Antibody variants against a GreA/GreB family elongation factor

A phenylalanine set between a proline and a glutamate marks one loop of the target, a GreA/GreB family elongation factor from Flavobacteriaceae. The binder was an antibody Fv. All structures and binding effects described here are computed, and would have to be confirmed by experiment.

Target: MKYKNLLIEKKEHKKLLNLLDSAHYDNAPIFKRAIGTLKNELKTVKICNENDMPEDVVRFNSQVTIETPFEVTKTYQIVRPDERDLKRDKISILSPMALALFGYSTGDEIEWQFPSGLSKFKIKQVQKLKHTTSIHKQIVS

Starting Fv: VH: QVQLKESGPGILQPSQTLSLTCSFSGFSADFPLFVMSWIRQPSGKGLEWLAHILGNDKKYYNPSLKSRLKISKDTSNNQVFLKITSVDTADTATYYCVQAFPYYWGQGTSVTVSS VL: DIVLTQSPGSLAVSLGQRATISCRASESVSSSSSSYLHWYQQKPGQPPKLLIYRASSLQSGIPDRFSGSGSRTDFTLTINPVEADDVATYYCQQSLTRLLTFGAGTKLEIK

Here is the predicted structure of the unmutated complex.
């Protein structure tokens, strides 16, 4: 890991915990197991103030570019559950992949249970979308 | 358990449309890293990539065949489809669906275009 | 298109010896720290079976007598020691681009 611990901003840590506790999950054991694993990881997370957060840590609204074992790169935006849109590469924070990425950084490798077995993917780039960019796009309509 | 099974017509005539189905289990097409591909192999010859379909429904085709190919999926039934229009004897091959993350191959389905 | 040239076209090796198969790409298949070149084994009547991915990573369930090396344009599959079960055709494949391309294959025989 680039940073010794998972890094989460103070307000986002609370927001993530509230989403995990209040969300209705599918009955699938895979979702329940993924959430349980994340809750254990959150016990050792380093909580940072906004000004102390590195720019290359995966957060809410981060654009994350990953390198897979077999394909070049793919970029996703991590969004709230109600903003999920796979056709626009927006994955819910509550999805198994987004939960695996959250709090990791550029250069980190994430171990993941793929359909055909356990493998790793690598975080190539993290870019946080700024609030002004989102507001600007909204105003232009 | 990942499983991939191709099905097709076996034999067809020149100028017809070849329709192939890949039925899969053990995973869902509704995840971000989903990629399914079609690859073919004429008897005793090399392998040729035909098309990809991604979880976000983005599609890519081999440029040399692009005008004749159509890939699609049915996420709710765990199926991917390939159509090849205006077939001729050069389209005789074994056709594989391949889960491209990681690369896992079905058993293949043999297709003969008889003159 | 990225052309992959395998050599030799066929190879006869004694049991217990080392087999070496080469794959040369017409342009680099490496990006960043990764090489997007993969090796397959294919026996008659069977689909290709992945052996090595990203030049040197051993696929789960594959014996460690298979190994891969190389980067950019020059890649090698090594089988050491060769066993009777290794009689097959071997292919390299690149995935740097979405237009996947394959080598023409190398047939391994026991002499």
């Amino acid at each position: 890991m680039k940073y010794k611990n998972l890094l989460i901003e103070k307000k986002e840590h609370k927001k993530l915990l509230n989403l995990l506790d209040s969300a209705h999950y599918d009955n699938a054991p895979i979702f329940k197991r993924a959430i349980g694993t994340l809750k254990n990881e959150l016990k050792t997370v380093k909580i940072c103030n906004e000004n102390d957060m590195p720019e290359d840590v995966v957060r809410f609204n981060s654009q994350v570019t990953i390198e897979t074992p077999f394909e070049v790169t793919k970029t996703y935006q991590i969004v709230r559950p109600d903003e999920r849109d796979l056709k626009r590469d927006k994955i819910s924070i509550l999805s198994p992949m987004a939960l695996a990425l959250f709090g990791y950084s550029t250069g980190d490798e994430i171990e993941w249970q793929f359909p055909s077995g356990l493998s790793k993917f690598k975080i190539k780039q993290v870019q946080k979308l700024k609030h002004t960019t989102s507001i600007h796009k909204q105003i232009v309509s | 358990q990942v499983q991939l099974k191709e099905s097709g017509p076996g034999i067809l005539q020149p100028s017809q449309t070849l329709s192939l189905t890949c039925s899969f289990s053990g995973f869902s097409a509704d995840f971000p890293l989903f990629v399914m591909s079609w690859i073919r192999q004429p008897s005793g010859k090399g392998l040729e990539w035909l098309a990809h379909i991604l979880g976000n429904d983005k599609k890519y085709y081999n440029p040399s065949l692009k005008s004749r190919l159509k890939i699609s999926k049915d996420t709710s039934n765990n199926q991917v489809f390939l159509k090849i229009t205006s077939v001729d004897t050069a389209d005789t091959a074994t056709y594989y669906c391949v889960q491209a993350f990681p690369y896992y191959w079905g058993q293949g389905t043999s297709v003969t275009v008889s003159s | 298109d990225i052309v992959l040239t395998q050599s030799p076209g066929s190879l006869a090796v004694s049991l217990g010896q080392r087999a070496t198969i080469s794959c040369r790409a017409s342009e680099s298949v490496s990006s960043s720290s990764s090489s997007y070149l993969h090796w397959y084994q294919q026996k008659p009547g069977q689909p290709p079976k992945l052996l090595i991915y990203r030049a040197s990573s051993l696929q789960s369930g594959i014996p460690d007598r298979f190994s891969g090396s190389g980067s950019r344009t020059d890649f090698t599959l090594t089988i050491n020691p060769v066993e009777a079960d290794d009689v097959a055709t071997y292919y390299c494949q690149q995935s740097l681009t979405r237009l996947l391309t394959f080598g023409a294959g190398t047939k391994l025989e026991i002499k």

Numbering runs sequentially along each chain. Antibody residues are labelled heavy or light, and unlabelled ones belong to the target. At the start, heavy CDR3 met the loop at P69 and F70, while heavy CDR1 lay against Y76, L86, I91 and M97. Each variant was made from the best design so far, called the template, and compared with it.

Variant 1. With heavy P32->A + heavy P102->R + light L96->Y, predicted recognition of the target was far poorer than in the template. Heavy P32 had rested against Y76, L86, I91 and M97, its backbone hydrogen bonded to Y76. Heavy P102 had met S116, and light L96 had grazed V72. The variant could not be placed reliably on the target, so there were no new contacts to interpret, and the starting design was kept.

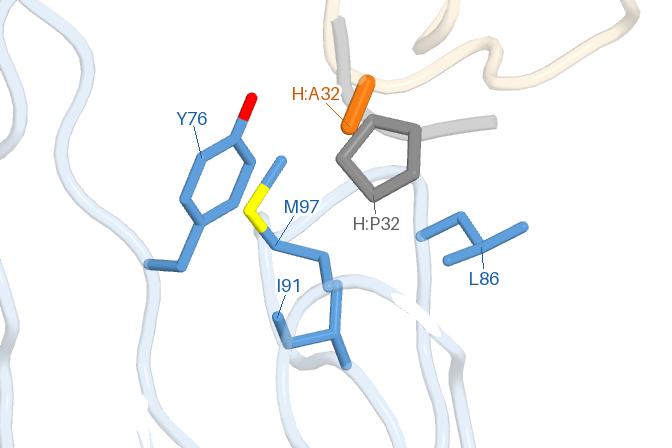
Heavy P32->A beside Y76, L86, I91 and M97, with the old side chain gray, the new one orange and target residues blue. These views use one predicted model apiece and draw its polar contacts as dashes; the discussion ignores those that don't recur across predictions.

Variant 2. Owing to heavy P102->L + light S31->G + light S33->N, the modelled complex weakened greatly. Again no dependable binding mode emerged, and the template stood. The two serines had only brushed E67 and K122, so suspicion fell on heavy P102, replaced in both variants so far. Proline restricts the backbone and may have held CDR3 in shape, though this mutation was never tested alone.

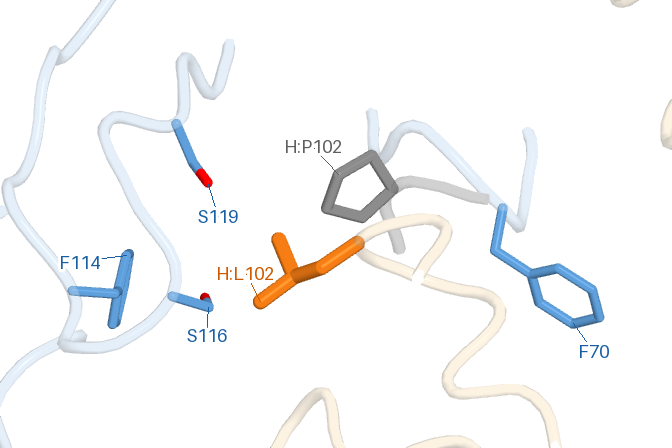
Heavy P102->L with F70, F114, S116 and S119.

Variant 3. The binder with heavy L54->E was expected to bind more avidly than the template. The leucine in CDR2 had hardly reached K74, whereas the glutamate formed a salt bridge with it, which apparently outweighed the like charge of nearby E71. Heavy L33 also came against K74, and light R98 hydrogen bonded to the T73 backbone, while heavy F27 and heavy F31 left P115. This variant became the template.

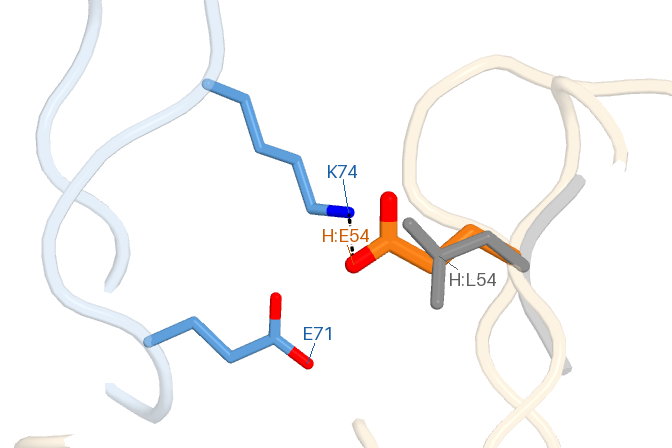
Heavy L54->E near E71 and K74.

Variant 4. Heavy P32->L + heavy F101->K + heavy Y103->E versus the template: predicted to be much weaker. Heavy F101 had lain among T68, F70, E71 and F114, and heavy Y103 against F70. Charged side chains may have suited these largely nonpolar surroundings poorly, and leucine may have crowded the site near Y76. With no trustworthy model of the complex, these remained conjectures, and the mutations were dropped.

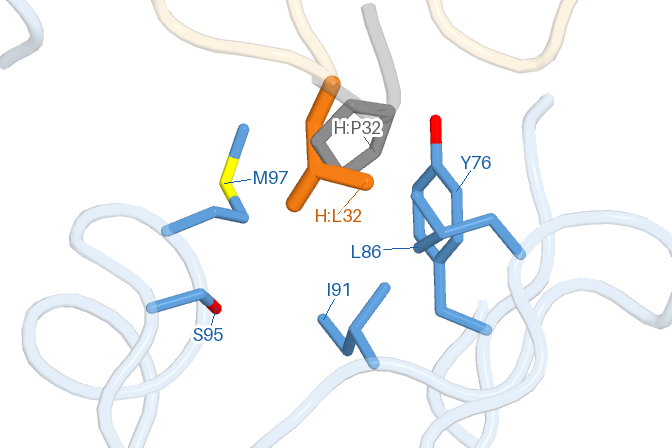
Heavy P32->L with Y76, L86, I91, S95 and M97.

Variant 5. In the heavy P32->H + light Y36->K + light R54->K variant, computed recognition was far poorer than in the template. Light Y36 had covered the stretch from E67 to E71, hydrogen bonding to E67, and light R54 had leaned on P69. Losing the aromatic ring, or putting a larger, more polar residue at heavy 32, could have been responsible. The new arrangement was too uncertain to tell, and the template was retained.

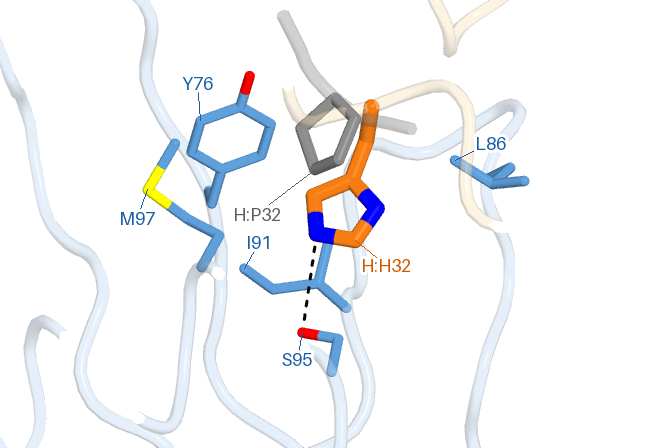
Heavy P32->H with Y76, L86, I91, S95 and M97.

Variant 6. With heavy F101->S + heavy P102->M + light Q59->S, the complex was predicted to weaken. The serine at heavy 101 gave up the phenylalanine's contacts and only skimmed S119. The methionine traded F70 for F114 and a backbone hydrogen bond to S116, while light 59 remained marginal. Light Y53 also lost F70, and heavy P32 lost L86, suggesting a wider loosening that no one mutation could be blamed for. None was carried forward.

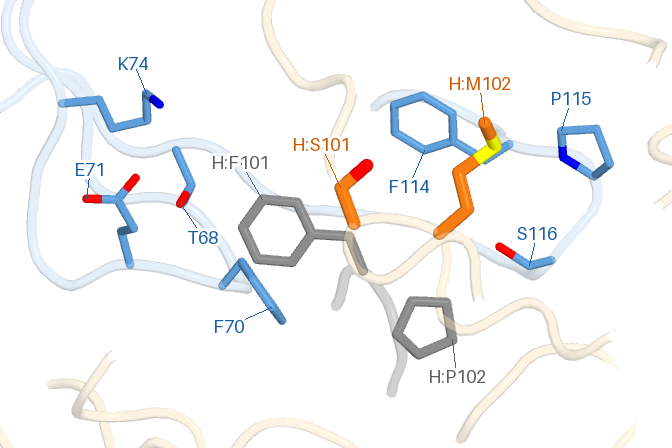
Heavy F101->S + heavy P102->M with T68, F70, E71, F114 and S116.

Variant 7. The binder with light H38->F + light R54->Q + light L96->E was expected to bind about as avidly as the template. The new phenylalanine still met F70 and the glutamine still met P69, so these contacts apparently did not require the original side chains. The glutamate made less contact with V72 than leucine had, and light Y36 no longer lay against E67, at no evident net cost. The template stayed.

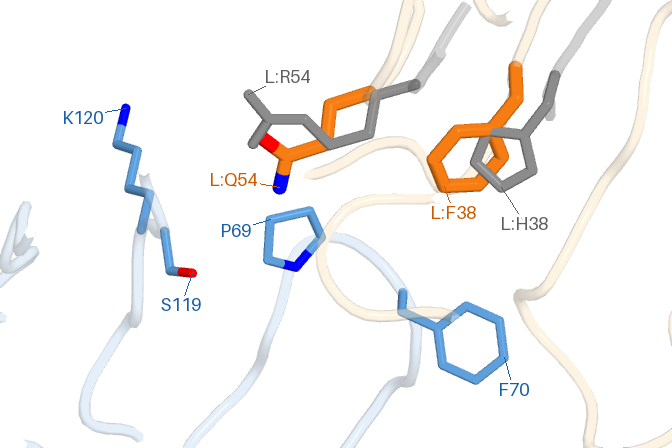
Light R54->Q + light H38->F near P69 and F70.

Variant 8. Light Y36->F versus the template: roughly equivalent in predicted binding. Removing the hydroxyl removed the hydrogen bond to E67, but the ring stayed against E67, F70 and E71 and exchanged P69 for V72. Heavy P102 gained a backbone hydrogen bond to S116, while light R98 lost its bond to T73. The hydroxyl thus seemed dispensable, but the mutation was not adopted here.

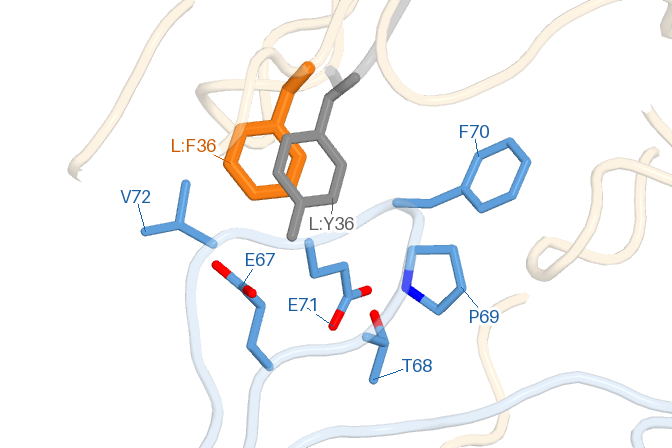
Light Y36->F along the target segment from E67 to V72.

Variant 9. In the heavy P32->A + light S32->G + light R98->G variant, modelled recognition was poorer than in the template. Alanine kept the backbone hydrogen bond and the contacts with Y76 and M97, though not with L86 or I91. Neither glycine held on to the target. Light S32 had hydrogen bonded to K124, and light R98 had formed a salt bridge with E71 and a hydrogen bond to T73, despite lying near the positive K74. These polar losses plausibly contributed, and the variant was set aside.

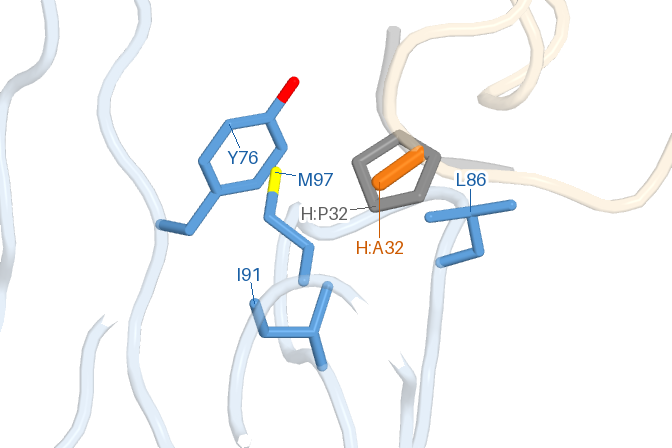
Heavy P32->A with Y76, L86, I91 and M97.

Variant 10. Owing to heavy G55->A + light Y36->F + light L100->R, the computed complex strengthened. The added methyl at heavy 55 settled against L86, which glycine had scarcely reached. Light L100 had made no lasting contact, but arginine formed a salt bridge with E71. Light F36 lay against E67, E71 and V72, although heavy F101 and heavy P102 lost F70. Since light Y36->F alone had been neutral, the gain probably came from one or both of the other mutations. All three entered the template.

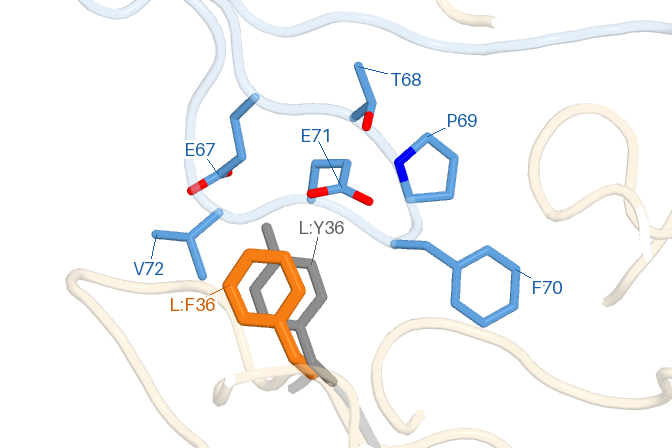
Light Y36->F with E67, P69, F70, E71 and V72.

Variant 11. The binder with heavy F31->E + heavy P32->A + light L96->Y was predicted to bind more avidly than the template. Tyrosine made fuller contact with V72 than leucine had, and light S33 gained a hydrogen bond to K124. Alanine again held Y76 and M97. Heavy E31 lost the F114 contact and found no stable partner, so the contacts showed no benefit from it. This became the template. It shared two mutations with variant 1, which pointed toward heavy P102->R as the trouble there, although the background had changed.

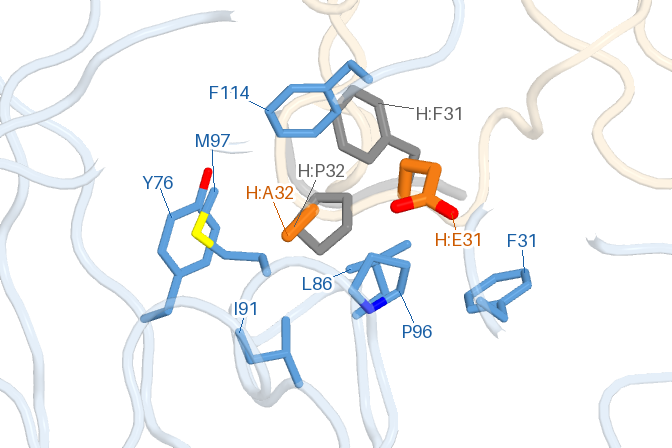
Heavy P32->A + heavy F31->E with the target's F31, Y76, L86, I91, M97 and F114.

Variant 12. Heavy D30->A + heavy N56->K + light S33->M versus the template: far weaker by prediction. Heavy D30 had formed a salt bridge with R84, heavy N56 had touched K87 and hydrogen bonded to D89, and light S33 had bonded to E67 and K124. The mutations removed all these polar groups and put a lysine where K87 might repel it. No convincing complex was obtained, and the template was kept.

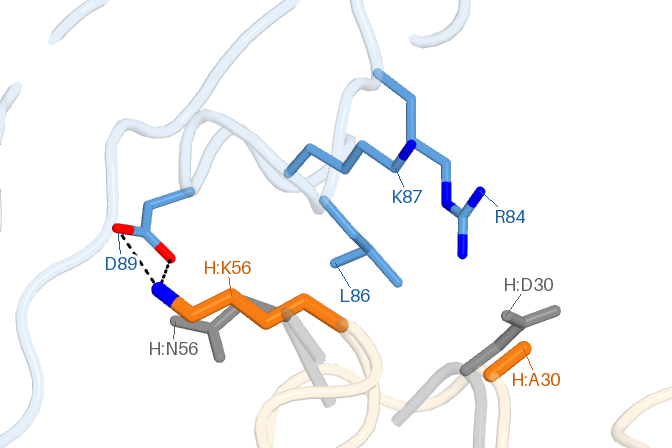
Heavy N56->K + heavy D30->A with R84, L86, K87 and D89.

Variant 13. In the heavy F101->G variant, predicted recognition was about equal to that of the template. The ring had lain among T68, P69, F114, S119 and F121, whereas glycine only grazed F70 and F114. Heavy L33 gained W112 and heavy P102 lost S116. The contacts did not explain why so large a deletion cost so little, but the result cautioned against blaming variants 4 and 6 simply on loss of this ring. The phenylalanine was retained.

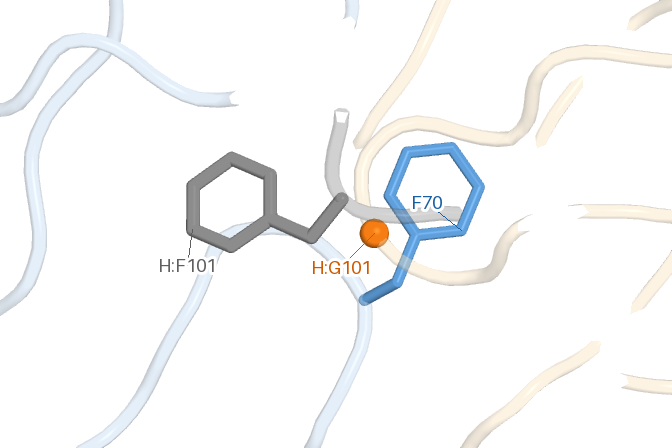
Heavy F101->G near F70, with the old binder laid onto the new pose.

Variant 14. With heavy L33->I + heavy Y103->H + light S31->M, the modelled complex held about as well as before. Isoleucine kept M97 and F114 but lost K74 and Y76. Histidine reached F70, which tyrosine no longer did in this template, and methionine reached V72. Heavy E31 engaged P115 and S116, while light S33 let go of K124. Gains and losses appeared to cancel, and the template stood.

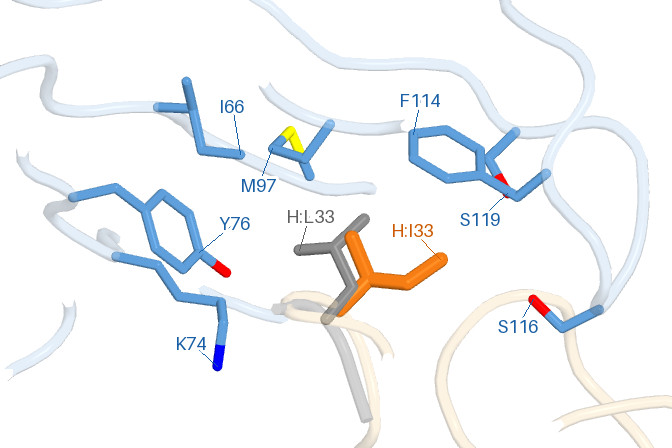
Heavy L33->I with K74, Y76, M97 and F114.

The best design overall was variant 11, carrying heavy F31->E + P32->A + L54->E + G55->A and light Y36->F + L96->Y + L100->R. It was predicted to bind far better than the starting Fv, with moderate confidence in the interface.

Final Fv: VH: QVQLKESGPGILQPSQTLSLTCSFSGFSADEALFVMSWIRQPSGKGLEWLAHIEANDKKYYNPSLKSRLKISKDTSNNQVFLKITSVDTADTATYYCVQAFPYYWGQGTSVTVSS VL: DIVLTQSPGSLAVSLGQRATISCRASESVSSSSSSFLHWYQQKPGQPPKLLIYRASSLQSGIPDRFSGSGSRTDFTLTINPVEADDVATYYCQQSYTRLRTFGAGTKLEIK

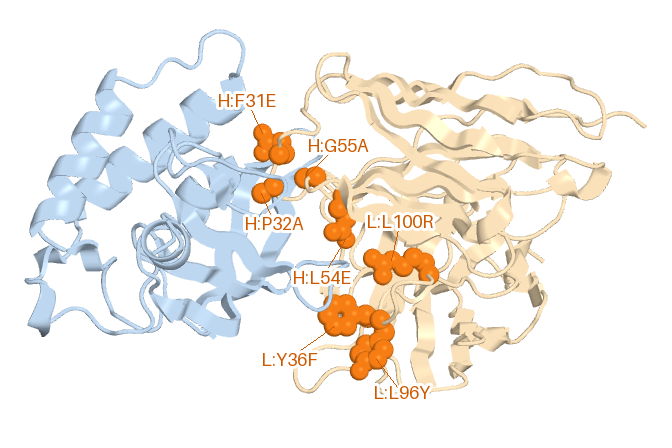
The whole final complex, target pale blue and binder pale orange, with side chains that differ from the start as orange spheres.

For this target, the predictions favored charge pairing around a nonpolar centre. The clearest evidence was for an acid at heavy 54 facing K74. The best design also set arginines at light 98 and 100 against E71, an aspartate at heavy 30 against R84, and small hydrogen-bonding side chains at heavy 56 and light 33 against D89, E67 and K124. Rings at light 36, 38 and 96 covered F70 and V72, with no need for a hydroxyl at light 36. Alanine suited heavy 55 beside L86, and a small residue at heavy 32 with an aliphatic one at heavy 33 suited the surface around Y76 and M97. Heavy 101, for all its contacts, tolerated glycine. The predictions argued against replacing heavy P102, enlarging heavy 32, charging heavy 101 and 103, or stripping out the polar partners, though each of these warnings came from mutations made in combination.